# Designing a minibinder for the N-terminal helix of PrtN

The binder covers a patch at the N-terminus of the pyocin activator protein PrtN: the first residues of the chain, a largely hydrophobic helix, and the polar loop that follows. It is a 90-residue minibinder that lays its third and fourth helices against this surface.

Target sequence: MNTAFLLMAEFETSQIPLSDIAERYFKMSPGTAERKANEGKLGIPTYKLNDSQKSPRIVHVNDLAAYIDKQREQASKELERIQFKRK

Starting binder: SLPRGLRLVARMAGDYRAGDEEGVERTFARILALVEPARRRDVEQGYAIFLKLFARANRDPTSENLAAARTAFDTLVADLDRIFEEQARQ

The predicted pose of the binder on its target:
């Protein structure tokens, strides 16, 4: 299943608030994630839909899917290393 | 000549742009018959996710809901293009 489809099934949007995914996918508080995104240090594109101070910071579903797929690939490689090391 | 599956995907995309919902449904049924059996469940699930978001956008046409339906449709088209390109190499 395409990761973007799974995310759209879960969030029912293509425009996911960073605050909703900061802890699960980035392992940081929403405040920390916002600060890193402002500094260009989150490692994934983010944007706001308008110039309102209240406007949430958004991650597009395709960018989050790519991030997740990269994490899954890295985990699969680590699992192979661990399994190769076991008796 | 372009494989039949790819021509049907292009037709379905045209049906969607024209707002022809019945056309999308009919064309998808023809597409699904050409998808190899091992991939049909995943393709059906992607179409079901699109239909759910499309129905939500029809009930509540906010810019967010319209964007979600469009993204799901574009994702379905991209997945189907990839599937038929792979099948054409076999």
């Amino acid at each position: 299943m395409n990761t973007a489809f799974l995310l759209m099934a879960e969030f029912e949007t293509s425009q996911i608030p960073l605050s909703d995914i900061a802890e699960r996918y980035f392992k940081m508080s929403p405040g920390t994630a916002e600060r890193k995104a402002n500094e260009g240090k989150l490692g994934i594109p983010t944007y706001k839909l308008n110039d309102s101070q209240k406007s949430p910071r958004i991650v597009h579903v395709n960018d989050l899917a790519a991030y997740i797929d990269k994490q899954r690939e890295q985990a699969s490689k680590e699992l192979e290393r661990i399994q190769f090391k076991r008796k | 000549s372009l494989p039949r599956g790819l021509r049907l995907v292009a037709r379905m995309a045209g049906d969607y742009r024209a707002g022809d919902e019945e056309g999308v449904e009919r064309t998808f049924a023809r597409i699904l018959a050409l998808v190899e059996p091992a991939r049909r469940r995943d393709v059906e699930q992607g179409y079901a996710i699109f239909l759910k978001l499309f129905a939500r956008a029809n009930r509540d046409p906010t810019s967010e809901n319209l964007a979600a339906a469009r993204t799901a449709f574009d994702t379905l088209v991209a997945d189907l293009d990839r599937i038929f390109e792979e099948q054409a190499r076999q």

All structures and outcomes here are computed, not measured, with a model's interface score judging each effect on binding. Every round makes replacements in the baseline, the best binder so far.

## Round 1: Q45F

Binder Q45, on helix 3, rests against target M1. With phenylalanine there, the design outperforms the start in silico by a wide margin and becomes the baseline.

F45 reaches target M1, F5 and L6, and its broad ring probably buries nonpolar surface that glutamine leaves uncovered. Elsewhere, binder D42 meets target M1 and binder R56 hydrogen-bonds to the target's E12 backbone, while binder E64 and T71 stop packing against target T13 and M8, respectively.

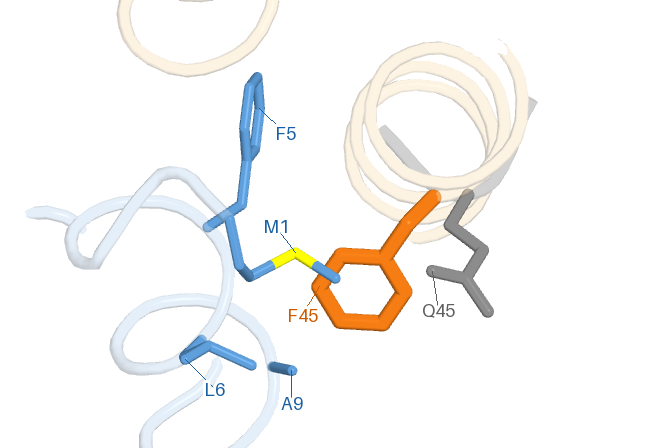
Q45F beside target M1, F5, L6 and A9, with the old side chain gray, the new one orange and target residues blue. Throughout, dashed lines are the polar contacts of just the one model drawn; the text goes by what most predictions agree on, which may be fewer bonds.

## Round 2: L76M

On helix 4, binder L76 only grazes target F5. Methionine leaves the score essentially level, so leucine stays. M76 is just as peripheral, which may explain why exchanging these similar hydrophobic residues matters little.

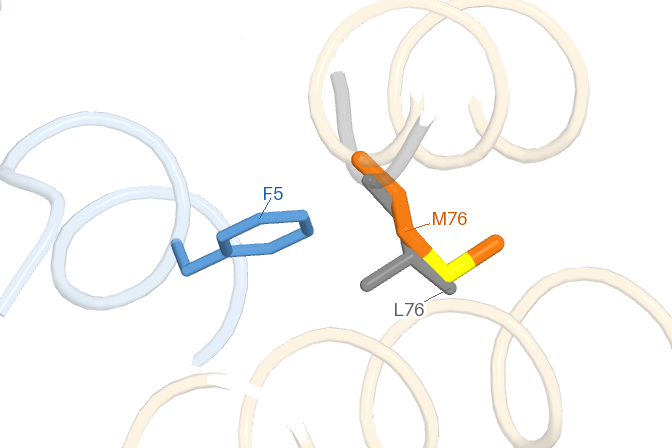
L76M near target F5.

## Round 3: F45L

Leucine replaces the binder ring that spans target M1, F5 and L6. The variant is inferior by the score, and F45 remains.

L45 touches only M1. Binder E64 and T71 recover their earlier packing, while D42 loses its contact with target M1. Hydrophobicity alone seems insufficient without the ring's reach.

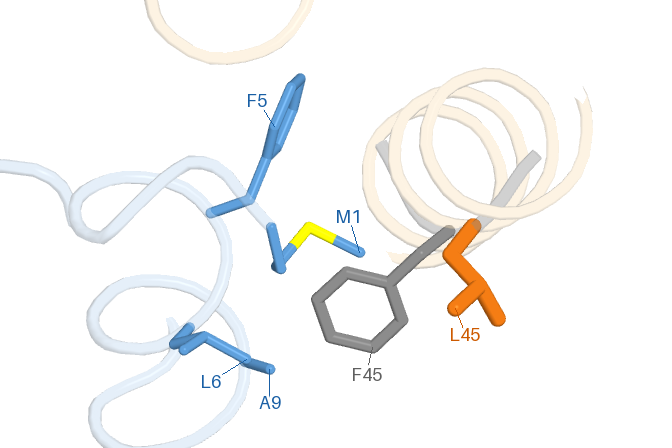
F45L with target M1, F5, L6 and A9.

## Round 4: T71I and T75Q

These helix 4 threonines lie against the target, T71 at S14 and T75 at F5. The pair underperforms badly in silico and is dropped. The model cannot place the binder confidently. Larger side chains may crowd this face, but either replacement could be responsible.

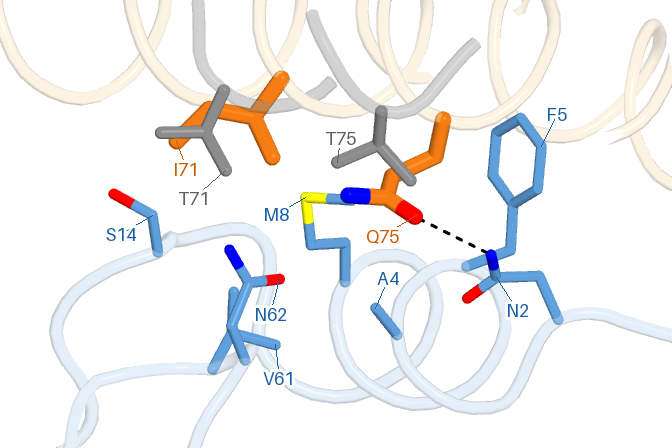
T71I and T75Q amid target residues including F5, M8 and S14.

## Round 5: G46V and A67T

Binder G46, on helix 3, brushes target F5, and A67, on helix 4, skims target S14 and Q15. By the score, the variant is far inferior, and it is discarded. No reliable binding arrangement emerges. Both new residues are beta-branched, which could strain a helix or crowd the target.

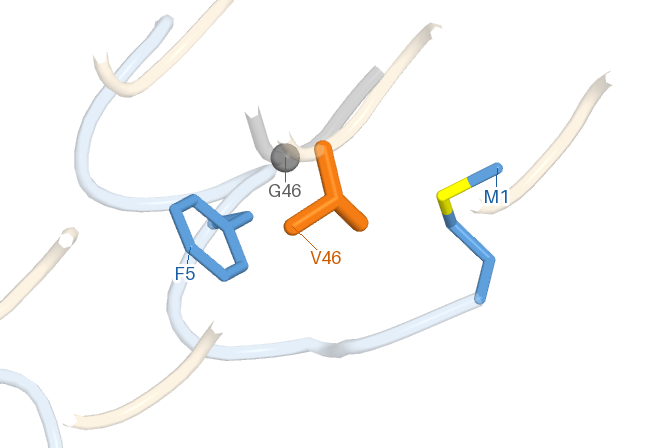
G46V next to target M1 and F5.

## Round 6: F45H

Histidine takes the binder's place against target M1, F5 and L6. It underperforms phenylalanine heavily in silico and is not kept. The modelled placement becomes uncertain. Although aromatic, histidine is smaller and more polar, and presumably suits this greasy patch poorly.

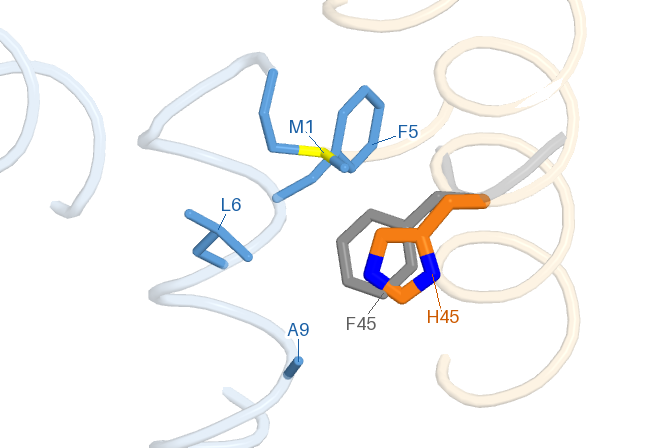
F45H laid onto the earlier design's pose, beside target M1, F5, L6 and A9.

## Round 7: D79M

Binder D79, on helix 4, touches and hydrogen-bonds to target N2. The score hardly moves, and aspartate stays.

M79 gives up the hydrogen bond but packs against target N2 and F5, while binder T75 gains contact with target M8. The extra packing plausibly offsets the lost bond.

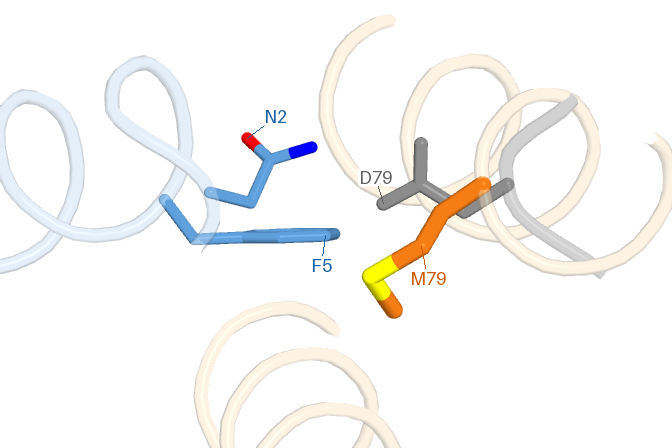
D79M with target N2 and F5.

## Round 8: I49H and A68E

Binder I49, on helix 3, nestles against target F5, M8 and A9, while A68, on helix 4, meets target T13. This combination proves much inferior by the score and is set aside.

The complex is no longer confidently predicted. A polar ring among hydrophobic residues could be costly, as could a bulky charge in alanine's place; this round cannot separate the two.

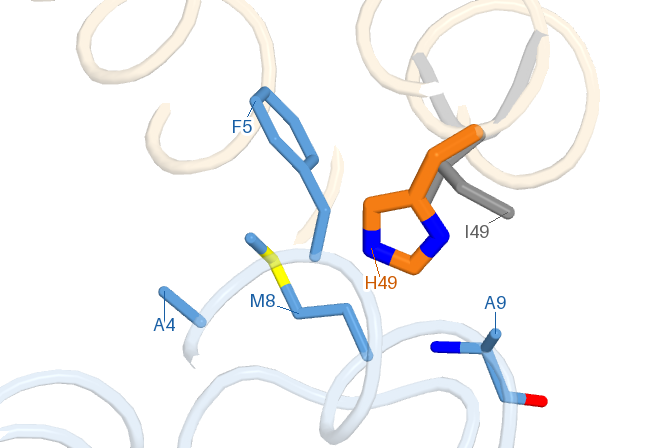
I49H laid onto the earlier design's pose, near target A4, F5, M8 and A9.

## Round 9: F45A and T75H

Binder F45 covers target M1, F5 and L6, and binder T75 also touches F5. In silico the variant underperforms severely, leaving the baseline unchanged. It has no dependable pose. Losing the phenylalanine ring is a likely cause, though histidine may also fit poorly.

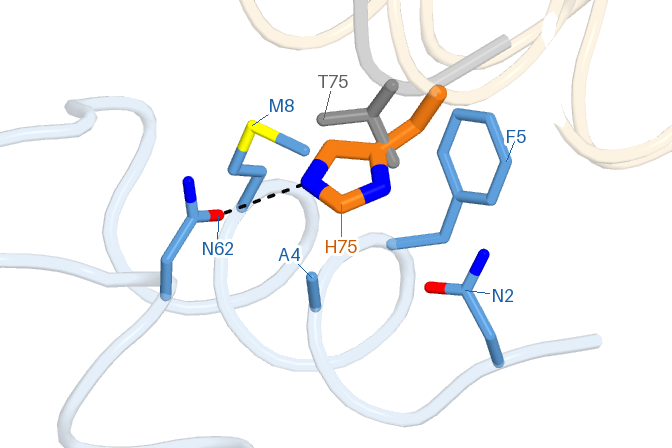
T75H among target N2, A4, F5, M8 and N62.

## Round 10: F45N and K52M

Alongside F45's contacts with target M1, F5 and L6, binder K52 on helix 3 packs against target E12 and forms a salt bridge with it. The double replacement is far inferior by the score and is rejected.

The binder's position is left unresolved. With both a hydrophobic ring and a positive charge removed, the cost of each is unknown.

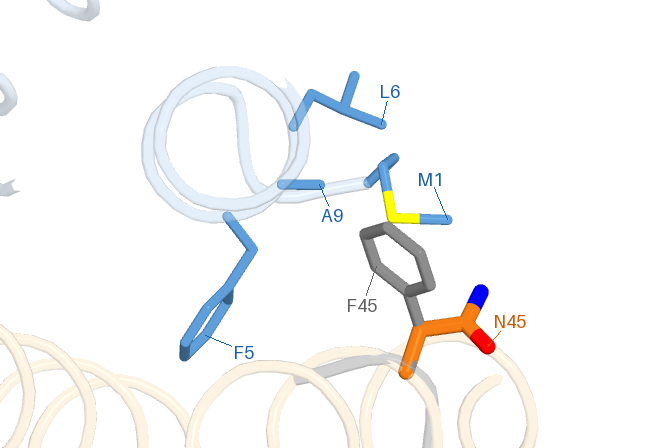
F45N laid onto the earlier design's pose, by target M1, F5, L6 and A9.

## Round 11: G46Q

Binder G46, in faint contact with target F5, becomes glutamine. The design underperforms sharply in silico, so glycine remains.

Again there is no trustworthy pose, this time from a single replacement. Glutamine generally suits helices, so lack of room is the likelier explanation, and it would also fit the valine in round 5.

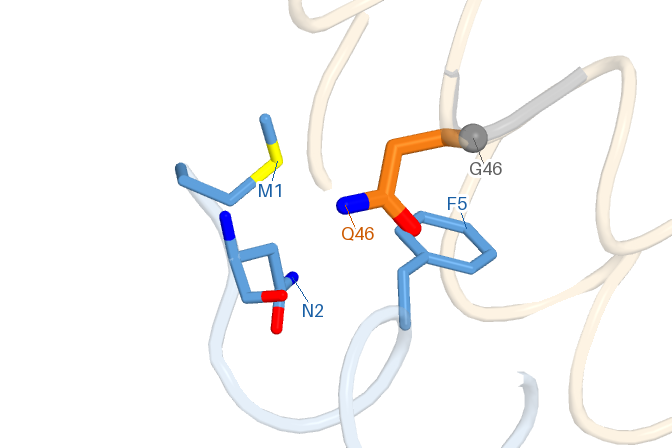
G46Q laid onto the earlier design's pose, near target M1, N2 and F5.

## Round 12: R39Y

Binder R39, on helix 3, has no lasting contact with the target. The tyrosine variant is superior by the score and becomes the baseline. Y39 makes no consistent contact either, so the contacts do not explain the gain.

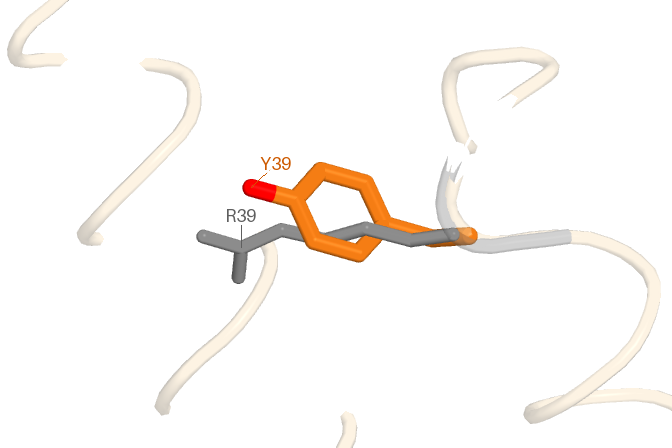
R39Y, with no target residue close enough to be drawn.

## Round 13: D42Y

In this baseline, binder D42 on helix 3 packs against target M1 and hydrogen-bonds to its backbone. Tyrosine underperforms greatly in silico and is not adopted.

The model finds no convincing placement. A short, acidic side chain may suit the target's amino terminus, where a large ring could both disrupt the hydrogen bond and get in the way.

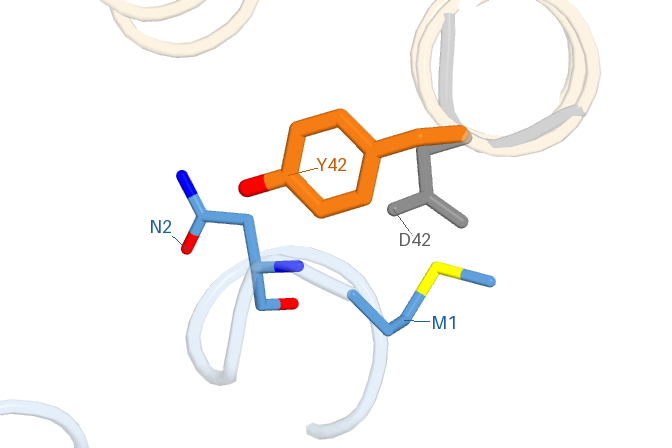
D42Y laid onto the earlier design's pose, beside target M1 and N2.

## Round 14: E25R and E64I

Binder E25, on helix 2, makes no regular target contact, while E64, on helix 4, hydrogen-bonds to target T13. Together the replacements outperform the baseline in silico, and both are carried forward.

I64 trades the hydrogen bond for packing against the target's L49, and R25 still lacks a stable contact. The new hydrophobic pairing is a plausible reason, but both replacements also make the binder less negative, and neither is tested alone.

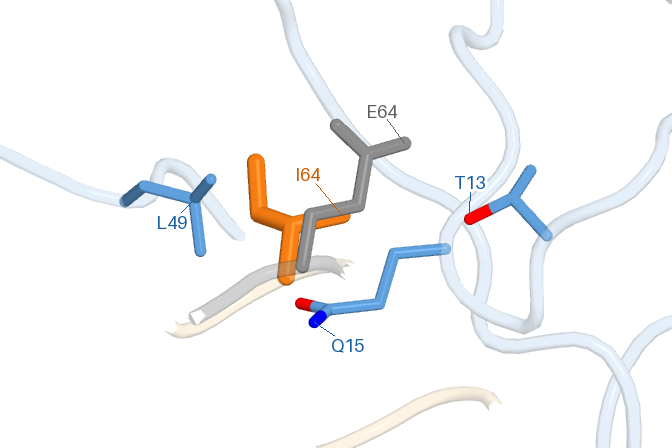
E64I with target T13, Q15 and L49.

## Round 15: F45A and R56M

Binder F45 lies over target M1, F5 and L6. R56, also on helix 3, holds target E12 through packing, a salt bridge and a backbone hydrogen bond. The score rates this variant far inferior, and the baseline stands.

The binder adopts a different pose, with A45 making no persistent contact and M56 touching target M8, E12 and T13. Weakening both ends of the helix's grip probably lets it shift.

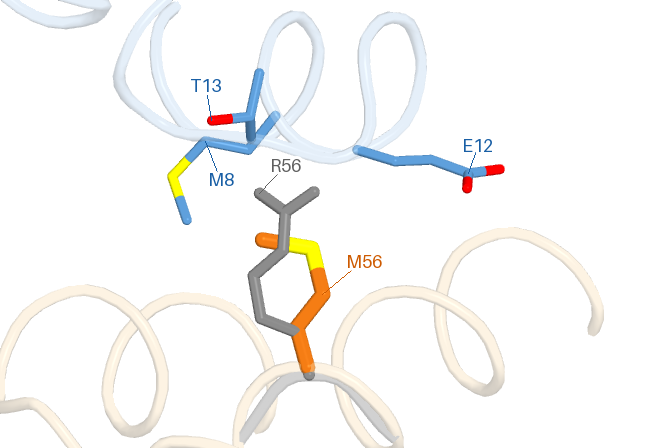
R56M with the old binder laid onto the new pose, near target M8, E12 and T13.

## Round 16: Y16F and I49V

Binder Y16, on helix 1, has no sustained target contact, whereas binder I49 meets target F5, M8 and A9. The result is roughly a tie in silico, and neither replacement is kept.

F16 likewise forms no regular contact, and V49 retains all three partners. A slightly smaller aliphatic residue appears adequate here.

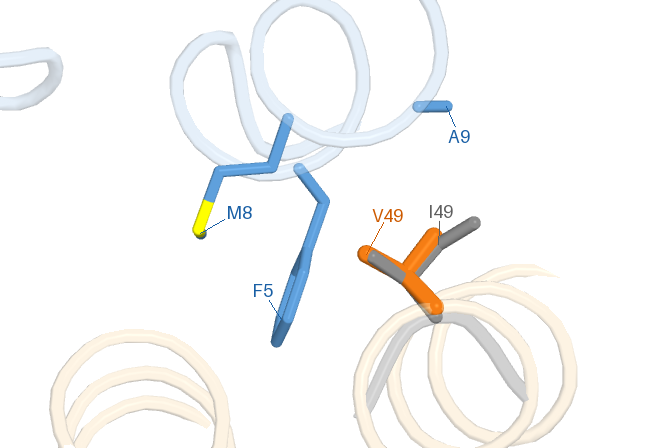
I49V against target F5, M8 and A9.

## Round 17: F45L and T75S

Binder F45 contacts target M1, F5 and L6, with binder T75 also against F5. The pair is much inferior by the score and is discarded.

L45 again reaches only M1, S75 still touches F5, and binder I49 loses target M8. The drop exceeds that of F45L alone, hinting that threonine's methyl group helps, although the baseline has changed since round 3.

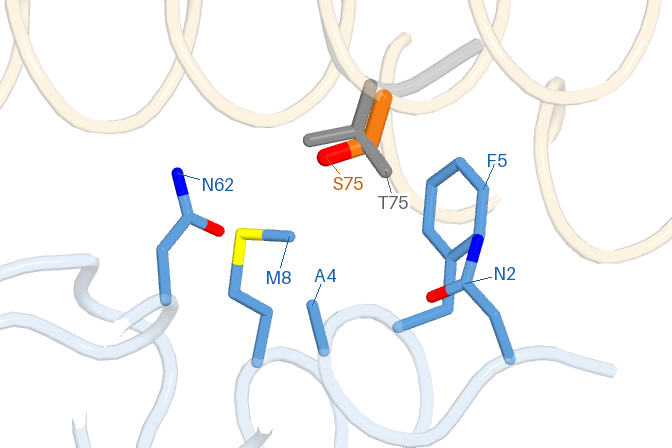
T75S among target N2, A4, F5, M8 and N62.

## The final design

The best binder, from round 14, carries E25R, R39Y, Q45F and E64I. It far outperforms the start in silico, and its interface is confidently predicted.

Final binder: SLPRGLRLVARMAGDYRAGDEEGVRRTFARILALVEPAYRRDVEFGYAIFLKLFARANRDPTSINLAAARTAFDTLVADLDRIFEEQARQ

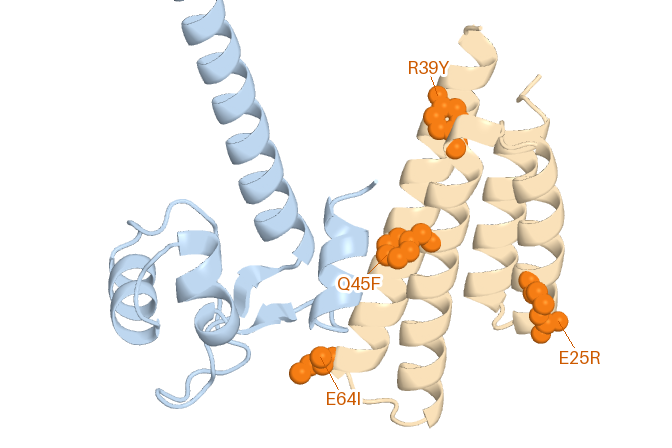
The final complex, with the target pale blue, the binder pale orange and side chains that differ from the start as orange spheres.

## What this target wants from a binder

The predictions favor hydrophobic cover for the target's N-terminal helix. The clearest preference is phenylalanine at binder position 45, spanning target M1, F5 and L6. Isoleucine or valine suits binder position 49, while binder L53 and A72 cover target M8.

Polar contacts flank this core in the model. Binder D42 bonds to the target's M1 backbone, and binder K52 and R56 pair with target E12, though neither positive charge is tested alone. Binder position 79 accepts aspartate or methionine. Binder I64, against target L49, is favored together with R25, and Y39 helps for reasons the contacts leave unclear.

The predictions argue against smaller or more polar residues at binder position 45, added bulk at G46 and a large ring at D42. Keeping binder A67, A68, T71 and T75 is also prudent, although the evidence there comes only from paired replacements.